Biochemist: The target is a D-Ala-D-Ala carboxypeptidase family metallohydrolase from Campylobacter jejuni.

Target sequence: MKNNPYFKESEFKCKCGKCELPQNVPSDELIDILCEIREHYNAPVIINSGYRCKEHNAEVGGAPKSQHTLGSAADFVVKGVKTEEVHQYVLNTYGERGLGIA

Starting minibinder: MSLEEIAEKYLSELFDPSQAKFVKKQAKIIASKIIKKGKGAKELIEALKNLYGDENPKNKDYAFLFFFD

Predicted complex (target, then binder):
């Protein structure tokens, strides 16, 4: 994981409790955008799910090639900000980068 | 159907009808990436499944961020 002012590797580790983060996970672009979102809202960004190992991904019903297994996806909330507002901000700001938000 | 229409149909089943503008924008972005790669509907559907297959956007208290290359 790249150095950054807001996030630690422990926030992105697989919830199985048995794995370590693979090399270069989460991706640099994901970390950069999460940091920009944190600064834009000036509010905590809470990571609900980051990297999933293949075993844990299967247990939670994830797609076999889920972006979580690649380290290129995160589920998160911004404290005090509605998800719909975060959706619009991300799409309007980053939509050309093949970015998806749900 | 065009690739954009295929993507829009797929995403419209995942999101609330009130989010139709968001769905159209997202569908256009994803379909455009597939078109730029010279790929077709098979690859588009596979990409949609890998991007959204384990998400349920209708009842989420959270945002899901991912990169599609």
């Amino acid at each position: 994981m790249k150095n950054n002012p807001y996030f630690k590797e422990s926030e992105f580790k697989c919830k199985c409790g048995k794995c370590e983060l693979p090399q270069n996970v989460p991706s640099d672009e994901l970390i950069d955008i999460l940091c920009e979102i944190r600064e834009h809202y000036n509010a905590p960004v809470i990571i609900n799910s980051g990297y999933r190992c293949k075993e844990h991904n299967a247990e939670v019903g994830g797609a076999p090639k889920s972006q979580h297994t690649l380290g290129s996806a995160a589920d998160f909330v911004v404290k005090g900000v509605k998800t719909e507002e975060v959706h619009q901000y991300v799409l309007n700001t980053y939509g050309e980068r093949g970015l998806g938000i749900a | 159907m065009s690739l954009e229409e295929i993507a829009e149909k797929y995403l419209s089943e995942l999101f609330d009808p009130s989010q139709a503008k968001f769905v159209k924008k997202q569908a256009k972005i994803i379909a455009s990436k597939i078109i730029k790669k010279g790929k077709g509907a098979k690859e588009l559907i596979e990409a949609l499944k890998n991007l959204y297959g384990d998400e349920n956007p209708k009842n989420k208290d959270y945002a899901f961020l991912f990169f599609f290359d």

Structural biologist: Every structure and binding outcome here is a computed prediction, and none comes from an assay.

Biochemist: The first mutant has K25→M and I29→M in the binder's second helix and F64→M in its strand. K25 has no steady contact, I29 touches target G98, and F64 meets target H68, A73, D75 and A102. What happens?

Structural biologist: The trio is predicted to be tolerated, without gain, so the starting design remains the current lead. M25 reaches target L91, M29 keeps G98, and M64 lets go of H68. Binder Q26 and D54 lose polar links, which may offset the added packing.

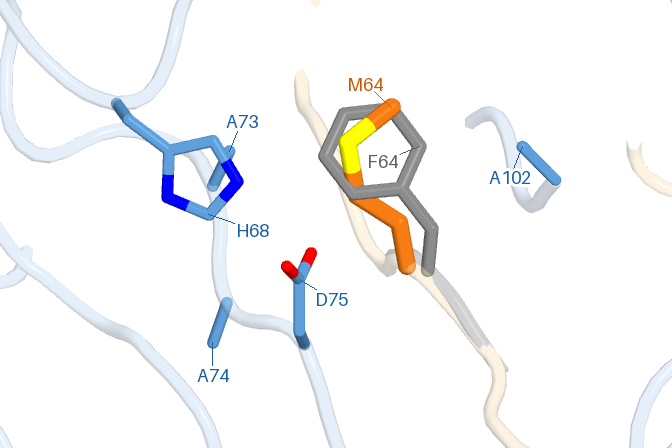
F64→M beside target H68, A73, D75 and A102, with the old side chain gray, the new one orange and target residues blue. These views use one predicted model apiece and draw its polar contacts as dashes; the text counts only contacts that most of the models share.

Biochemist: What about N50→D, in the third helix, where the asparagine rests against target K65?

Structural biologist: It is predicted to weaken binding. A carboxylate beside lysine sounds attractive, but the mutant has no reliable placement, so the cause is unclear.

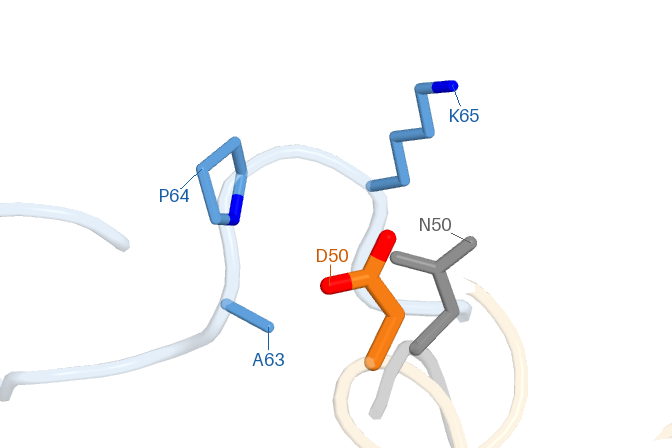
N50→D with target A63, P64 and K65.

Biochemist: Next come G53→P, E55→F and Y62→K. G53 ends the third helix without steady contact. Of the loop residues, E55 sits near the like charge of target D75, and Y62 leans on that aspartate.

Structural biologist: Together they are predicted to be damaging, and the complex is uncertain. Proline could strain the helix end, but no swap is isolated.

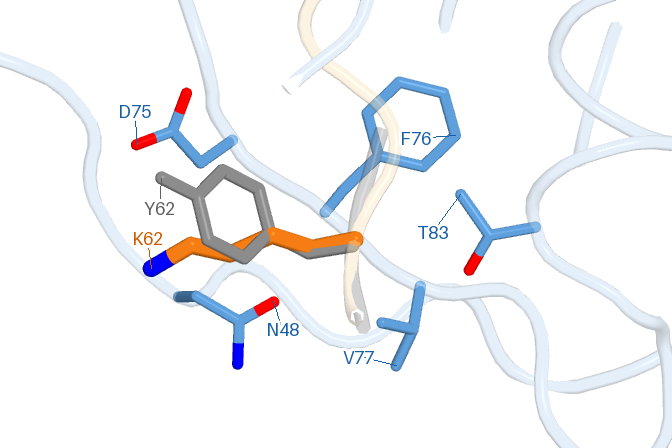
Y62→K near target D75, F76 and V77.

Biochemist: And E55→M with F64→N and L65→Y? Besides the contacts of E55 and F64, that involves strand residue L65, which nestles among target L30, I33, L34 and F76.

Structural biologist: This mutant is predicted to weaken binding. Its geometry is unresolved, though a bulky, hydroxyl-bearing ring may suit that greasy patch poorly.

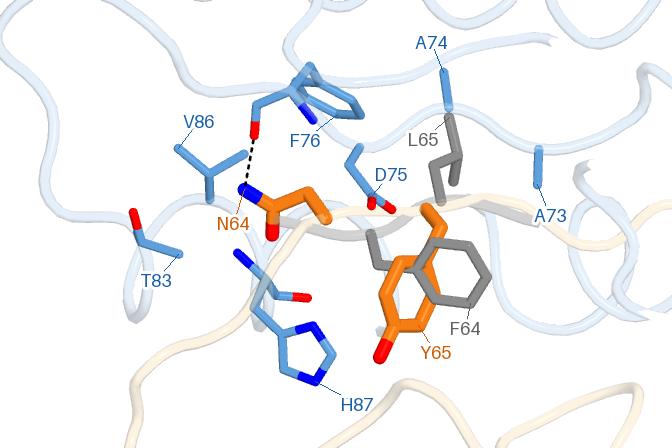
L65→Y and F64→N with target A73, A74, D75 and F76.

Biochemist: Take F22→W, A63→L and L65→E. F22, in the second helix, touches target L91 and I101. In the strand, A63 pairs backbones with target F76, and L65 fills the hydrophobic patch.

Structural biologist: The combination is predicted to be damaging. No trustworthy pose emerges. Burying glutamate is a plausible cost, but either enlarged side chain could also contribute.

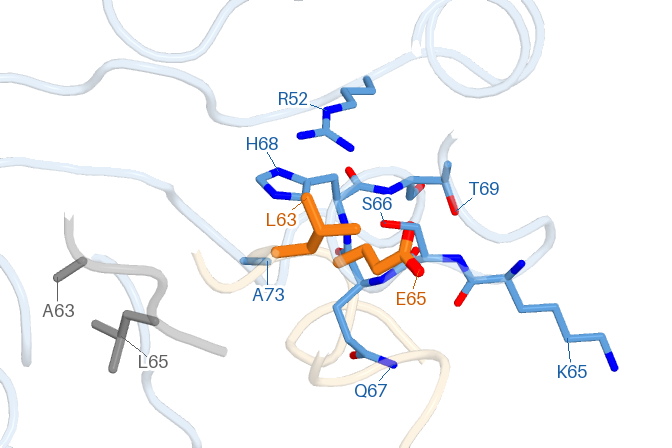
L65→E and A63→L, overlaid on the earlier design's pose, near target S66, Q67, H68 and A73.

Biochemist: How do N50→Q and Y62→T fare, replacing the binder's contacts with target K65 and D75?

Structural biologist: They are predicted to weaken binding, with no dependable structure to explain it. Both positions have appeared in weaker mutants, so I can't single one out.

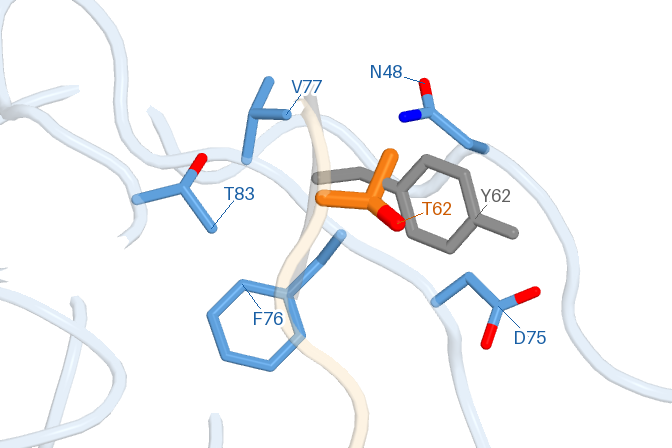
Y62→T near target N48, D75 and F76.

Biochemist: Binder P57 lies in a loop against target A102. What does P57→F do?

Structural biologist: That swap is predicted to be damaging. The docking is uncertain, but proline's rigidity may help shape the loop leading to the strand.

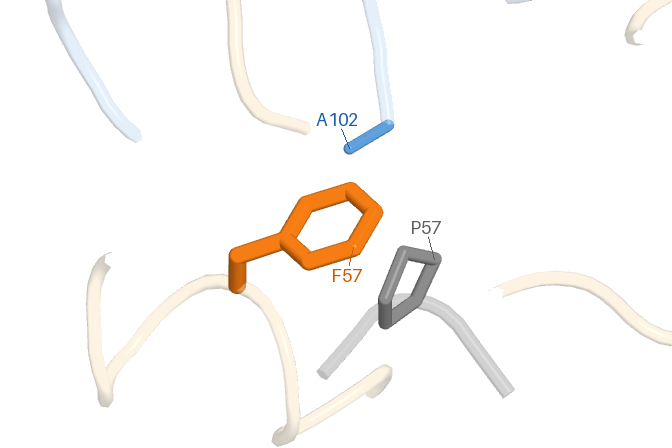
P57→F, overlaid on the earlier design's pose, beside target A102.

Biochemist: And Q19→E, at a loop position with no steady target contact?

Structural biologist: It is predicted to be tolerated, leaving the current lead in place. That fits a residue doing little at this stage, although the mutant's pose is doubtful.

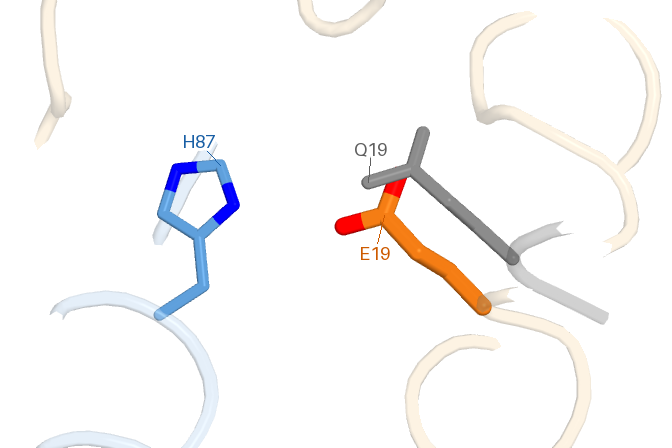
Q19→E near target H87.

Biochemist: Now Q26→Y and L51→N. Q26, in the second helix, hydrogen-bonds to the backbone of target L99, while L51, in the third, touches target Q67.

Structural biologist: The pair is predicted to leave binding about unchanged and isn't kept. Without a credible pose, I can't say whether anything replaces those contacts.

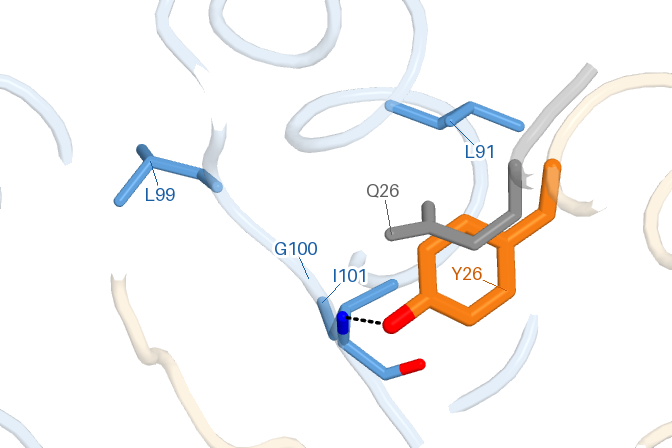
Q26→Y with target L91, L99, G100 and I101.

Biochemist: What of F22→L with I29→M? The old residues lie against target L91 and I101, and target G98, respectively.

Structural biologist: This mutant is predicted to strengthen binding and becomes the current lead. L22 touches target H87 and L91, and M29 stays on G98. Binder Q19 gains a hydrogen bond to H87, while Q26 moves its backbone partner from target L99 to I101. The smaller leucine may let the helix settle differently, though the swaps share the credit.

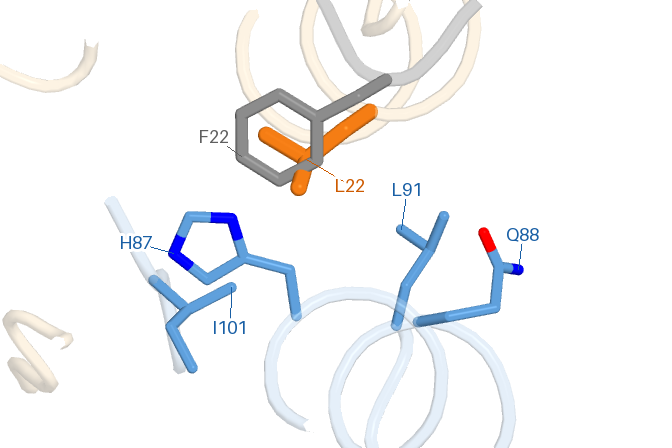
F22→L among target H87, L91 and I101.

Biochemist: On that background come K25→M, E55→K and F67→L. K25 now touches target L91, E55 still faces target D75, and strand residue F67 contacts target E29, L30, I33 and L99.

Structural biologist: The set is predicted to be advantageous, and all three carry forward. M25 spans target L91 and G95. K55 forms a salt bridge with D75 and a hydrogen bond to target H68, though it nears the positive target R52. L67 gives up I33, keeps the backbone pairing with target S72 and adds a backbone hydrogen bond to target Q67. Turning repulsion into attraction probably helps, but that swap isn't isolated.

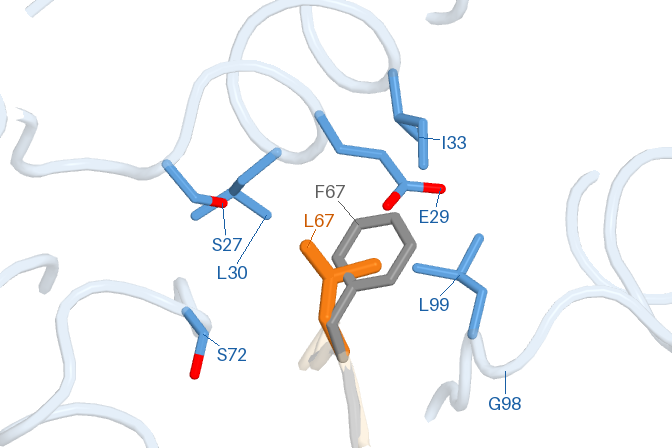
F67→L with target E29, L30, I33, S72 and L99.

Biochemist: Then L51→Q and L65→W? L51 touches target Q67, and L65 now sits among target L30, L34, F76, L99 and I101.

Structural biologist: They are predicted to weaken binding severely, and no convincing complex forms. I suspect tryptophan is too large for the leucine's site, without ruling out the glutamine.

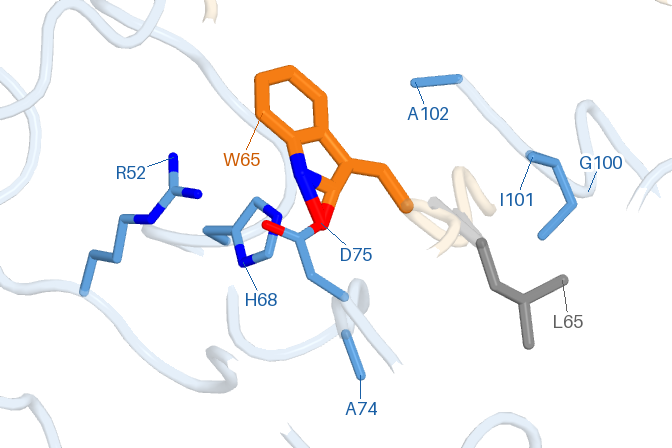
L65→W with target A74, D75, G100 and I101.

Biochemist: Consider L22→V and K33→Y, both in the second helix. L22 meets target H87 and I101 in the current lead, and K33 only grazes target G98.

Structural biologist: These are predicted to be damaging. V22 keeps H87 but loses I101, and Y33 finds no steady partner. Binder Q26 also trades its bond to I101 for target L99. Valine may be too short, and its branching suits helices less well.

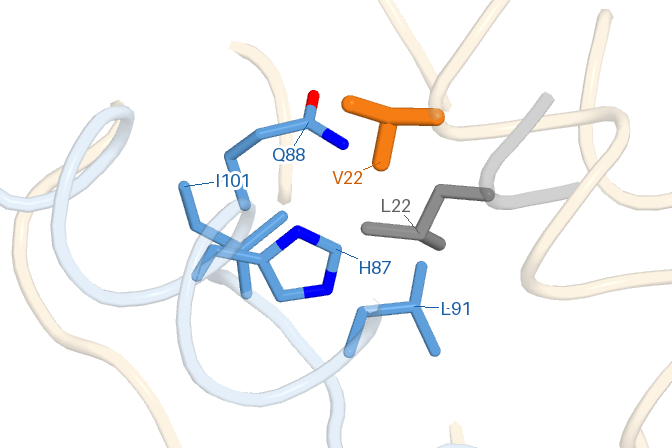
L22→V among target H87, L91 and I101.

Biochemist: What about Q19→M, now that the glutamine hydrogen-bonds to target H87?

Structural biologist: Alone, it is predicted to weaken binding. Methionine touches H87 without that bond, and binder L22 slips off the histidine. Salt bridges appear elsewhere but apparently don't compensate. A polar partner seems preferable here, consistent with glutamate being tolerated earlier.

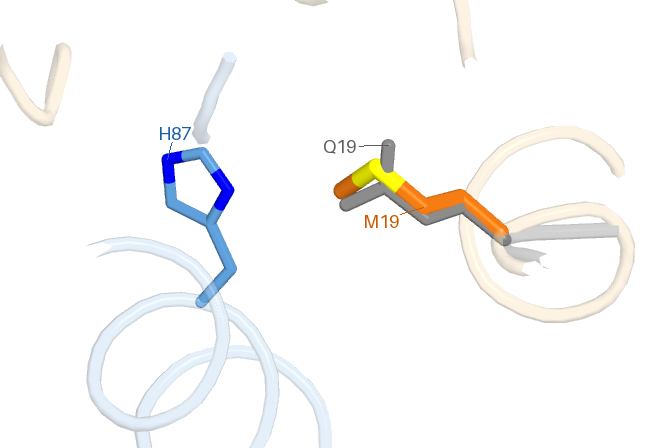
Q19→M beside target H87.

Biochemist: Next are M29→L, F64→L and F66→M. M29 touches target G98, and F64 meets target H68, A73 and A102. Strand residue F66 lies over target Q67, A73 and G100.

Structural biologist: The mutant is predicted to be highly damaging, with no reliable binding mode. A flat ring may cover the small alanine and glycine best, but the blame can't be apportioned.

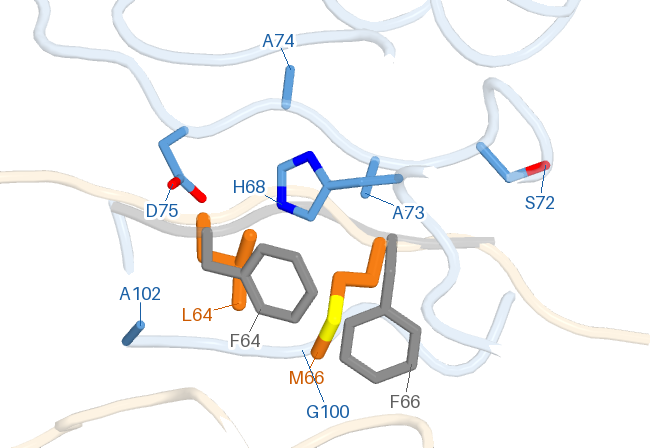
F64→L and F66→M with target H68, A73, G100 and A102.

Biochemist: And L65→E by itself, taking the leucine away from target L30, L34, F76, L99 and I101?

Structural biologist: It is predicted to weaken binding drastically. The pose is unsettled, but this time the swap stands alone. A carboxylate would probably shed water with nothing in that nonpolar pocket to repay it.

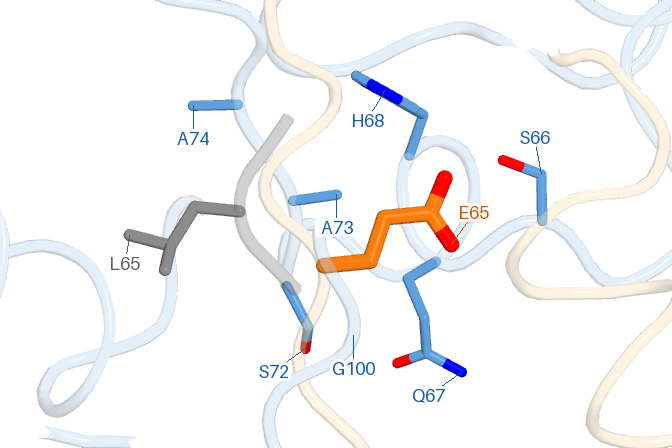
L65→E with target Q67, H68, S72 and A74.

Biochemist: What does F64→M do alone? The ring contacts target H68, A73 and A102, and its backbone pairs with A102.

Structural biologist: It is predicted to strengthen binding greatly, giving a new current lead. M64 keeps the pairing and touches target D75 and A102, leaving H68 and A73. Binder D54 gains hydrogen bonds to target S66 and the backbone of target A63, while K55 loses its bond to H68 but escapes target R52. A flexible side chain may let the neighboring loop adjust. The same swap brought no net gain in the first mutant, so context evidently matters.

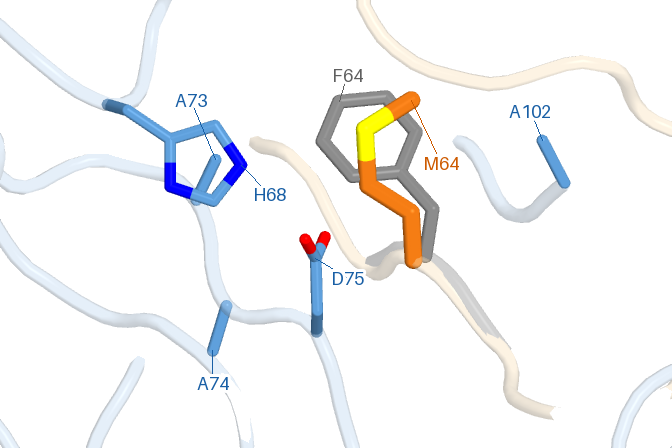
F64→M with target H68, A73, D75 and A102.

Biochemist: How about K60→R? This loop lysine lies against target T83 and E84, and its backbone hydrogen-bonds to T83.

Structural biologist: Despite keeping the charge, it is predicted to be very damaging. R60 holds no steady contact, and binder M25 loses its touch on target E96. The broader guanidinium may not fit where lysine does.

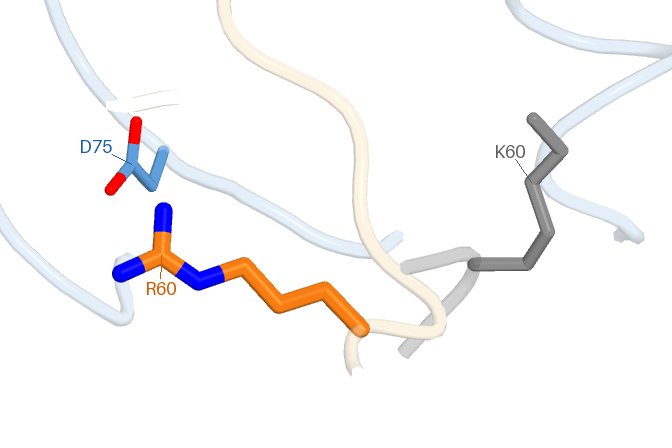
K60→R near target D75, with the old binder overlaid on the new pose.

Biochemist: And K55→M, M64→W and F66→N? K55 now touches target A102 and hydrogen-bonds to its backbone. M64 meets target D75 and A102, and F66 covers target Q67, A73 and G100.

Structural biologist: Together they are predicted to weaken binding sharply, and the arrangement is uncertain. Losing the lysine's bond, crowding position 64 and removing the ring at 66 could each contribute.

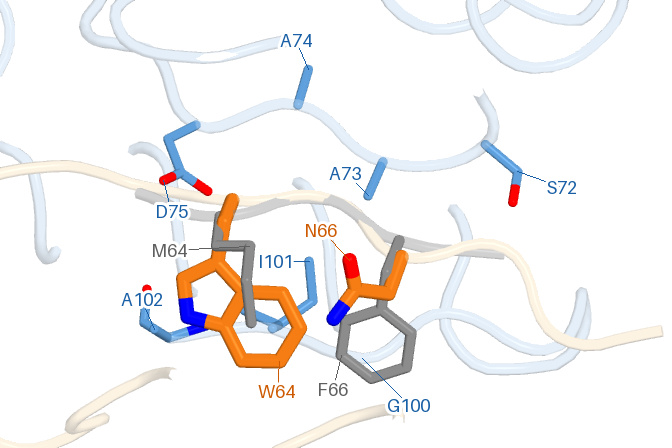
F66→N and M64→W with target A73, D75, G100 and A102.

Biochemist: Which design comes out best overall?

Structural biologist: The one carrying F22→L, K25→M, I29→M, E55→K, F64→M and F67→L. It is predicted to bind far more strongly than the start, and its interface is modelled with confidence.

Final sequence: MSLEEIAEKYLSELFDPSQAKLVKMQAKMIASKIIKKGKGAKELIEALKNLYGDKNPKNKDYAMLFLFD

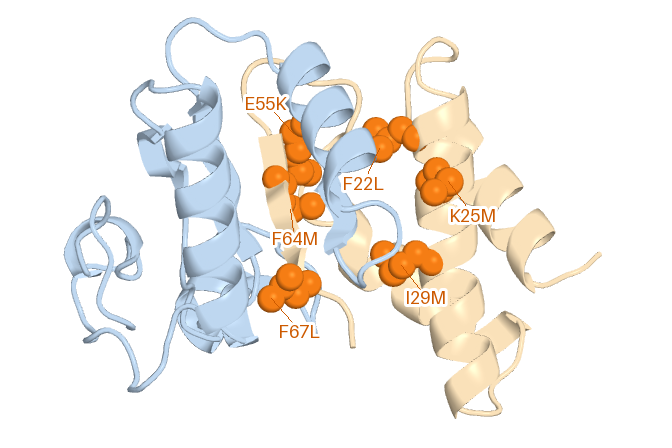
The whole final complex, with the target pale blue, the binder pale orange and side chains that differ from the start as orange spheres.

Biochemist: So what does this target want from a binder?

Structural biologist: The predictions favor a strand, binder residues 63 to 67, whose backbone pairs with target F76, A74 and S72 on one side and A102 and G100 on the other. Leucine at 65 fills the hydrophobic pocket. Flexible methionine is favored at 64 once the other swaps are present, and leucine works at 67. Phenylalanine seems worth keeping at 66, though it was only replaced in combinations.

On the second helix, they favor medium-sized hydrophobic residues, L22, M25 and M29, along target H87, L91 and G98, with Q19 nearby as a hydrogen-bond partner for H87. Around the edge, they favor N50 against target K65, D54 against target R52 and S66, K55 and P57 by target A102, and K60 against target T83 and E84.

They disfavor a negative charge at binder 65, arginine at 60, phenylalanine at 57, aspartate at 50 and methionine at 19. Large aromatics at 65, tryptophan at 64 and valine at 22 also look risky, though that evidence comes only from combined swaps.